Designing a minibinder for a PhiE125 gp8 family phage protein

A phenylalanine sits on a strand of the target, a PhiE125 gp8 family phage protein from Alphaproteobacteria, with an aspartate two places away on either side. This mix of oily and acidic surface is the site facing our 90-residue helical minibinder.

Target sequence: MHITRTPLSTDAPFILDDVKLHTRVSFDDDDEALAVMAWAAAREIEQHCALALMTQIITVTTSEWGRRVSLPIGPLDVAALDDHPITVQTREADGSLVSWPQDWFVDMGRFPVLYLPDRQFMDGKALVVSYPAGFGVTVEAIPEDLQLAIMDQAAAFYDQRGAEDGKQGLSLAASRIAARHRRVAVA

Starting binder: MSIMEVIKEAFEEYARKGAMSKSLRKKMKKRIKELEKDLLKEGFKVYEKASKKKLRKRAKVVLKYLRGTYDEYFTDFVEYLLRWGIHNAQ

The predicted pose of the binder on its target:
């Protein structure tokens, strides 16, 4: 399964002043470094949880698909569907994309599922699905605990800058929050 | 709300949000009307208003009937409508 994330804007999934308060940074000369680390924290959380924090377009390409396709990144941004509709396509032998001509629907849960009820005998074609995922277009749309996880992880990166063998992965606090938001393998 | 109101309102909101193909909306609307008729014929009290807790209990009974009477795909769709619609009910 090949996955791409296309941002809808350059807006950050954090408020730098709130990150500064959380890290107890009082001087403006570290603002650029702290912003870089907060972006890195957000990316780490998005990868760890299989989430989109700020709304972005997810494009999924898979050669192995049936009537039920678990989409890899959530949540589905239902409010964004008017401007960014779900597209369901197949890649033809000549490389062109053709709209799926039959019925489909998407489960609007935290981790969306695409249903293709008429998928019976479709050999050799890749499925290409595009959909908007994220909590919304503002930081306030992101669950408050994930907002704290971003700031705590940014603080951890900031404290480790210049360390020869810095910590890898999420801080303990960010890990606990991320565990509440990770994909769960249930039917 | 009643269980039939939950199904119908959830379906219309789902279709309005564009989370299904246009042709499927038409087919599923027809099948929901058929389900309503079948449930009435079988003696289900599908228009009686109830709390969320009672609606969840009634949904389990309706889904058991569906699993014995309808295809798995339609049953799964109605289960999704019930889960979503009851959660969002006031």
């Amino acid at each position: 399964m090949h996955i791409t994330r296309t941002p809808l804007s350059t807006d950050a999934p954090f408020i730098l002043d709130d990150v500064k308060l959380h890290t107890r940074v009082s001087f403006d000369d570290d603002d650029e470094a702290l912003a870089v680390m907060a972006w890195a924290a957000a990316r780490e959380i998005e990868q760890h949880c299989a989430l989109a924090l700020m709304t972005q377009i997810i494009t999924v390409t898979t050669s192995e698909w049936g009537r039920r396709v678990s989409l890899p990144i959530g949540p589905l941004d239902v409010a964004a569907l008017d401007d960014h509709p779900i597209t369901v396509q197949t890649r033809e032998a000549d490389g062109s994309l053709v709209s799926w001509p039959q019925d489909w629907f998407v489960d609007m849960g935290r981790f969306p599922v695409l249903y293709l009820p008429d998928r019976q005998f479709m050999d050799g074609k890749a499925l290409v699905v595009s959909y908007p995922a994220g909590f919304g277009v503002t930081v306030e749309a992101i669950p408050e605990d994930l907002q704290l996880a971003i700031m705590d992880q940014a603080a951890a990166f900031y404290d480790q800058r210049g360390a020869e063998d810095g910590k890898q992965g999420l801080s303990l606090a960010a890990s606990r929050i991320a565990a509440r938001h990770r994909r769960v393998a249930v039917a | 709300m009643s269980i039939m109101e939950v199904i119908k309102e959830a379906f219309e909101e789902y279709a309005r949000k564009g989370a299904m193909s246009k042709s499927l909306r038409k087919k599923m609307k027809k099948r929901i009307k058929e389900l309503e008729k079948d449930l009435l014929k079988e003696g289900f009290k599908v228009y009686e208003k109830a709390s969320k807790k009672k609606l969840r209990k009634r949904a389990k009974v309706v889904l058991k009937y569906l699993r014995g009477t309808y295809d798995e795909y339609f049953t799964d769709f109605v289960e999704y409508l019930l889960r979503w619609g009851i959660h969002n009910a006031q």

Every structure and every effect on binding described here is computed by a predictive model, not measured. Each round makes substitutions in the reference, the best design so far, and is judged against it.

Round 1. Is the binder predicted to hold the target more tightly after changing leucine 24 to asparagine? Result: Yes, far more tightly, and this variant becomes the reference. In binder helix 2, Leu24 lies against target Asp103, Trp104 and Phe105. Asn24 keeps only the contact and backbone hydrogen bond with Asp103. Elsewhere, binder Glu72 gains a salt bridge to target Arg67, and binder Tyr73 reaches target Leu116. A polar residue may suit this acidic loop better and let helix 4 settle against the target.

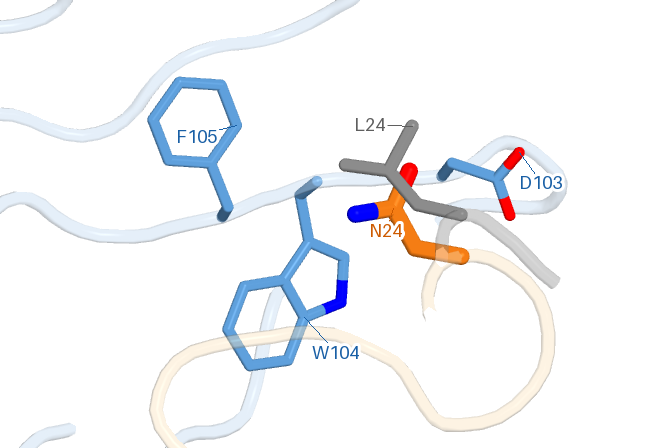
Leucine 24 to asparagine, with the old side chain gray, the new one orange, and target Asp103, Trp104 and Phe105 blue. In every panel, a dashed line is a polar contact in that particular model; the description keeps to bonds found in a majority of the models.

Round 2. Is predicted binding preserved, improved or reduced on changing serine 21 to threonine? Result: Preserved, and the reference stands. Both versions of this binder loop residue pair with target Trp104, backbone to backbone. Threonine trades a second hydrogen bond to Trp104 for one to target Asp103, apparently an even exchange.

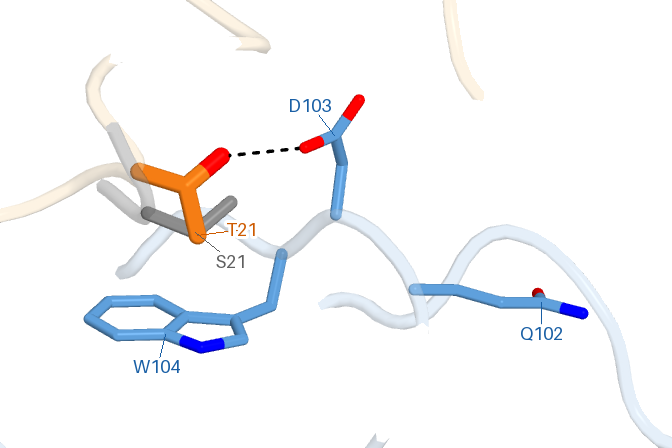
Serine 21 to threonine, beside target Gln102, Asp103 and Trp104.

Round 3. How would binding shift on changing phenylalanine 77 to tryptophan? Result: It is predicted to weaken greatly, so Phe77 stays. From binder helix 4, Phe77 rests against target Phe105. The tryptophan variant cannot be placed reliably on the target, so its contacts are unknown, but the larger ring may not fit.

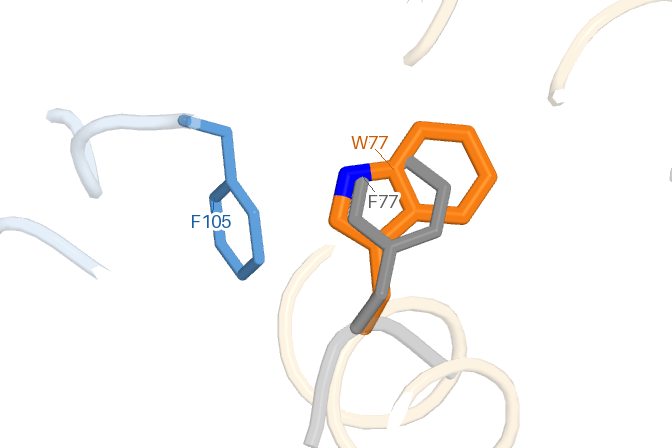
Phenylalanine 77 to tryptophan, beside target Phe105.

Round 4. Does predicted binding rise after changing glutamate 72 to serine, tyrosine 73 to isoleucine and aspartate 76 to glutamate? Result: No, it falls steeply, and none is kept. All three sit in binder helix 4. Ser72 gives up the salt bridge to target Arg67 for a hydrogen bond to Arg68. Ile73 loses target Leu116 while touching Arg67. Glu76 hydrogen-bonds to target Tyr115 but pairs only with Arg68, where aspartate pairs with both arginines. Losing the charge pairs with Arg67 may matter, though no single substitution can be blamed.

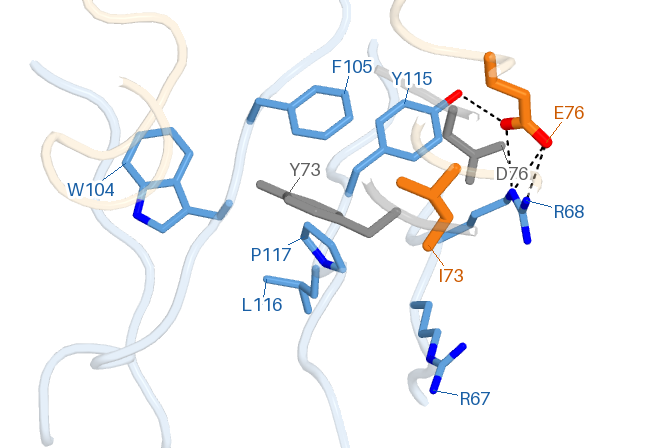
Tyrosine 73 to isoleucine and aspartate 76 to glutamate, among target residues including Arg67, Arg68, Phe105 and Tyr115.

Round 5. Does changing tyrosine 73 to lysine give tighter modelled binding than the reference? Result: No, it is far weaker, and the variant is dropped. Binder Tyr73 nestles among target Phe105, Tyr115, Leu116 and Pro117. Lysine yields no trustworthy arrangement of the complex, and a flexible, charged chain is probably a poor match for this largely nonpolar patch.

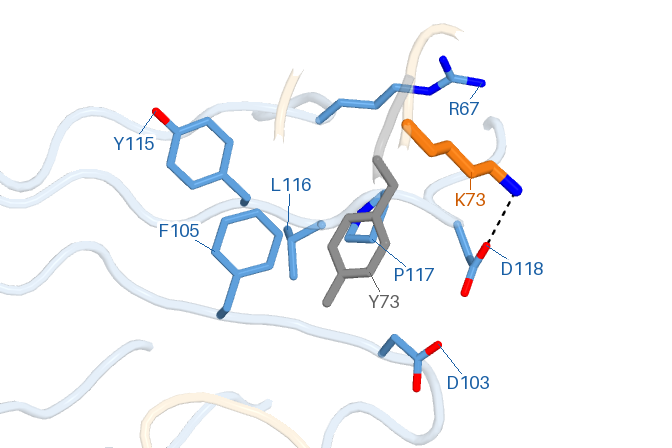
Tyrosine 73 to lysine, near target residues including Phe105, Tyr115, Leu116 and Pro117.

Round 6. Is computed binding preserved, improved or reduced on changing tyrosine 73 to valine? Result: Greatly reduced, so Tyr73 remains. Again the binder's placement is uncertain. Valine is nonpolar but short, which suggests that the patch needs the reach and flat face of a ring as well as oiliness.

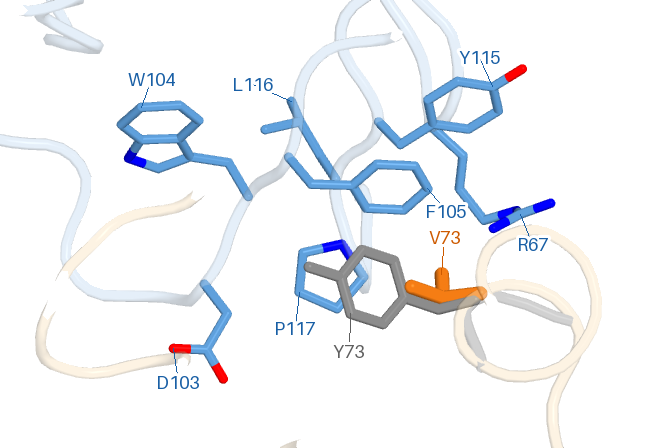
Tyrosine 73 to valine, overlaid on the reference's pose, near target Phe105, Tyr115, Leu116 and Pro117.

Round 7. What would happen to binding on changing glutamate 72 to methionine? Result: It is expected to weaken sharply, and Glu72 is retained. Binder Met72 still touches target Arg67 but cannot form the salt bridge, and binder Asp76 loses its own bridge to target Arg68. The negative charge seems to count for more than contact alone.

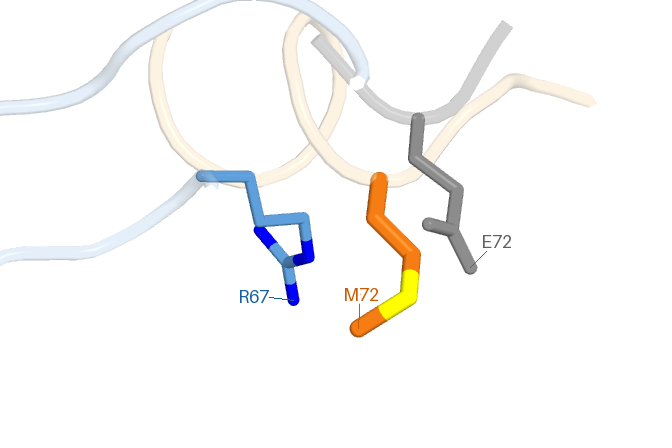
Glutamate 72 to methionine, beside target Arg67.

Round 8. Does modelled binding rise after changing tyrosine 80 to serine? Result: Yes, it rises, and this is the new reference. In binder helix 4, Tyr80 leans on target Asp107 and hydrogen-bonds to the backbone of Met108. Ser80 instead hydrogen-bonds to Asp107. Binder Tyr14 also leaves target Phe105 and Val106 to form hydrogen bonds with Asp107 and the Met108 backbone. The smaller side chain may make room for this polar network.

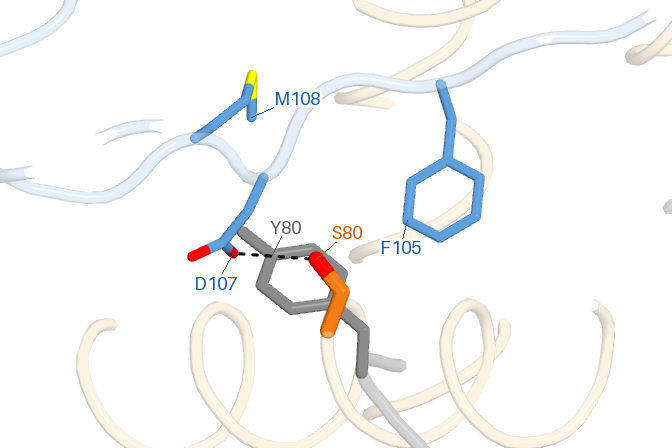
Tyrosine 80 to serine, with target Phe105, Asp107 and Met108.

Round 9. Is tighter binding predicted on changing serine 21 to threonine, arginine 25 to alanine and aspartate 76 to phenylalanine? Result: Yes, it is tighter, and all three enter the reference. Binder Thr21 touches and hydrogen-bonds to target Asp103, while position 25 in helix 2 makes no lasting contact before or after. Binder Phe76 replaces a salt bridge to target Arg68 with packing against it, and still meets Tyr115. Threonine alone is neutral in round 2, so the new ring is a plausible contributor, but its effect is not isolated.

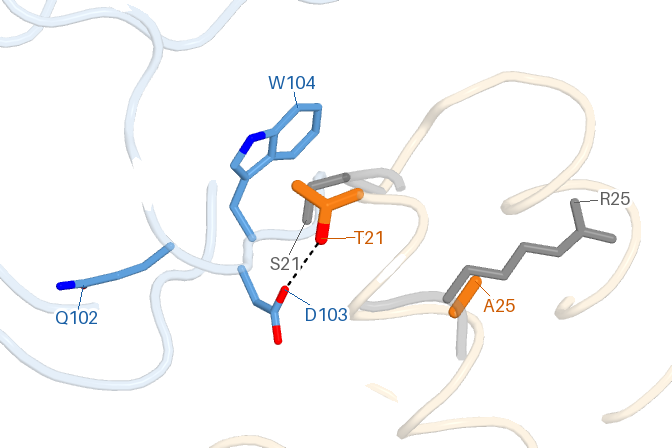
Serine 21 to threonine and arginine 25 to alanine, with target Gln102, Asp103 and Trp104.

Round 10. Does changing serine 80 to threonine preserve, improve or reduce predicted binding? Result: It preserves it, and Ser80 stays. Binder Thr80 still touches target Asp107 but loses the hydrogen bond, while gaining contact with target Phe105. The added packing may offset the lost bond.

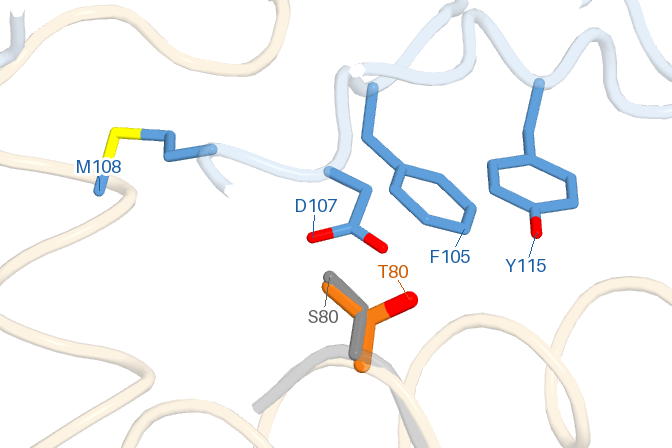
Serine 80 to threonine, with target Phe105, Asp107, Met108 and Tyr115.

Round 11. How would binding shift on changing serine 23 to lysine, phenylalanine 76 to glutamine and serine 80 to asparagine? Result: It is predicted to weaken greatly, leaving the reference unchanged. In binder helix 2, Lys23 only grazes target Asp103, and the hydrogen bonds to it from binder positions 21 and 23 vanish. Gln76 keeps target Tyr115 but loses Arg68. Neither Asn80 nor binder Tyr14 hydrogen-bonds to target Asp107. The cost may be shared among these losses.

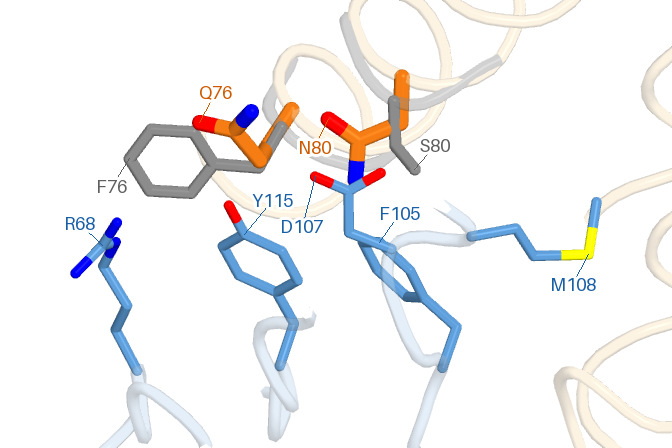
Serine 80 to asparagine and phenylalanine 76 to glutamine, near target Arg68, Asp107 and Tyr115.

Round 12. Does computed binding rise after changing lysine 27 to leucine, phenylalanine 76 to tyrosine and phenylalanine 77 to leucine? Result: No, it stays about level, and none is carried forward. In binder helix 2, Leu27 loses lysine's salt bridge to target Asp103. Tyr76 keeps the packing with target Arg68 and Tyr115, as Leu77 does with Phe105. The bridge looks dispensable, unless the other substitutions compensate.

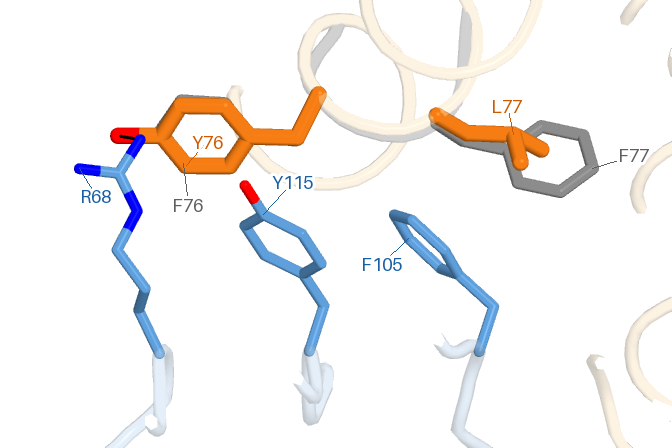
Phenylalanine 76 to tyrosine and phenylalanine 77 to leucine, with target Arg68, Phe105 and Tyr115.

Round 13. Is the binder expected to hold more tightly after changing only phenylalanine 77 to leucine? Result: No, predicted binding is essentially unchanged, and the reference stands. Leucine meets target Phe105 as phenylalanine does. Together with round 3, this suggests that a moderately sized nonpolar side chain suffices.

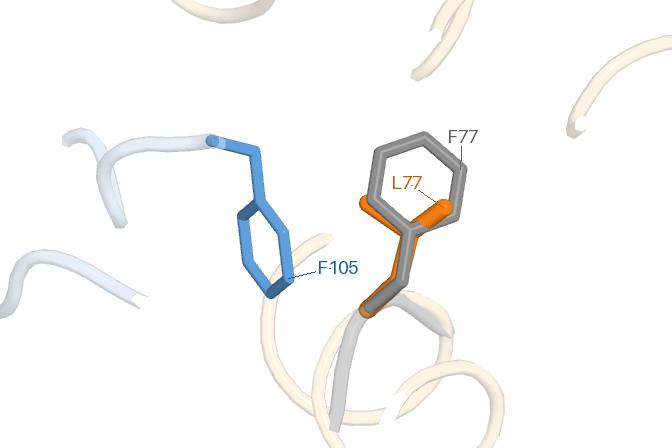
Phenylalanine 77 to leucine, beside target Phe105.

Round 14. Is modelled binding preserved, improved or reduced on changing serine 23 to lysine, tryptophan 84 to tyrosine and asparagine 88 to tyrosine? Result: Reduced, so all three are dropped. In binder helix 4, Tyr84 keeps tryptophan's contact with target Met108, and position 88 has no steady partner either way. Lys23 loses the hydrogen bond to target Asp103, while binder Thr21 loses its bonds to Asp103 and Trp104. The echo of round 11 casts suspicion on lysine, though it is never tested alone.

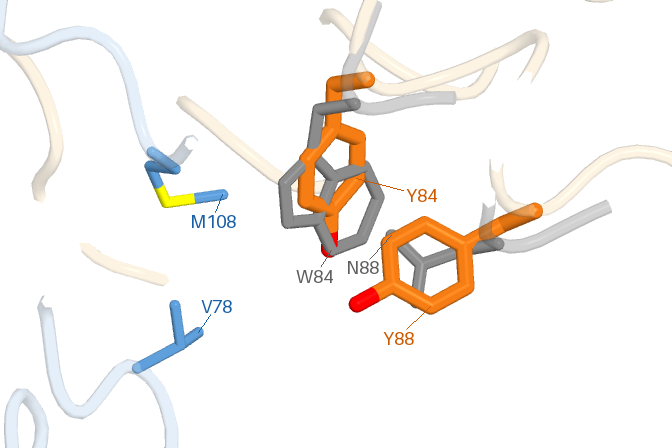
Tryptophan 84 to tyrosine and asparagine 88 to tyrosine, with target Val78 and Met108.

Round 15. How would binding respond to changing glutamate 13 to lysine? Result: It is predicted to weaken, so Glu13 stays. In binder helix 1, Glu13 only brushes target Val78 and Met108, whereas Lys13 rests against Met108. These contacts do not explain the loss.

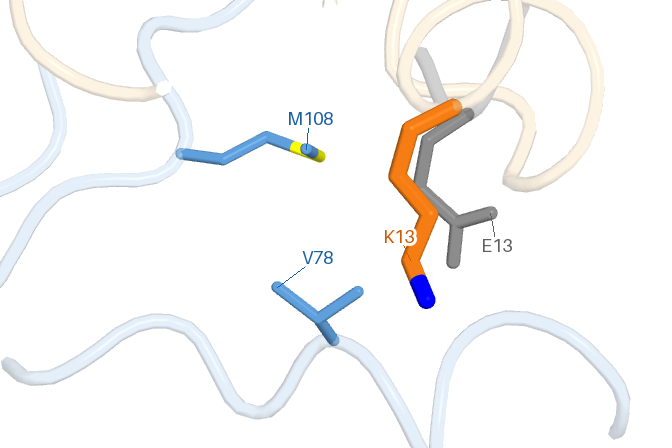
Glutamate 13 to lysine, with target Val78 and Met108.

The best design overall is the reference from round 9, predicted to bind far better than the start. It carries Thr21, Asn24, Ala25, Phe76 and Ser80, and its interface is modelled with confidence.

Final binder: MSIMEVIKEAFEEYARKGAMTKSNAKKMKKRIKELEKDLLKEGFKVYEKASKKKLRKRAKVVLKYLRGTYDEYFTFFVESLLRWGIHNAQ

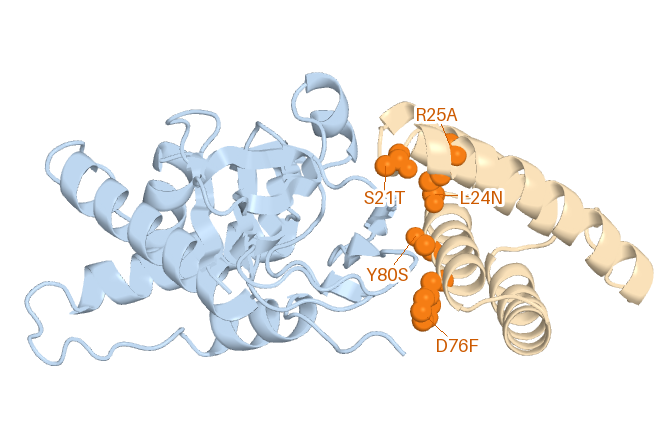
The final complex, with the target pale blue, the binder pale orange and the side chains that differ from the start as orange spheres.

What does this target want? Around its Phe105 and Tyr115, the predictions favor tyrosine at binder position 73, phenylalanine or leucine at 77, and probably an aromatic ring at 76. Beside these, they favor glutamate at 72 to pair with target Arg67.

Near the target's aspartates, they favor small polar binder residues: serine or threonine at 21, asparagine at 24 and probably serine at 23 facing Asp103, and serine or threonine at 80 facing Asp107. They argue against lysine or valine at 73, tryptophan at 77, methionine at 72, lysine at 13 and, less certainly, lysine at 23.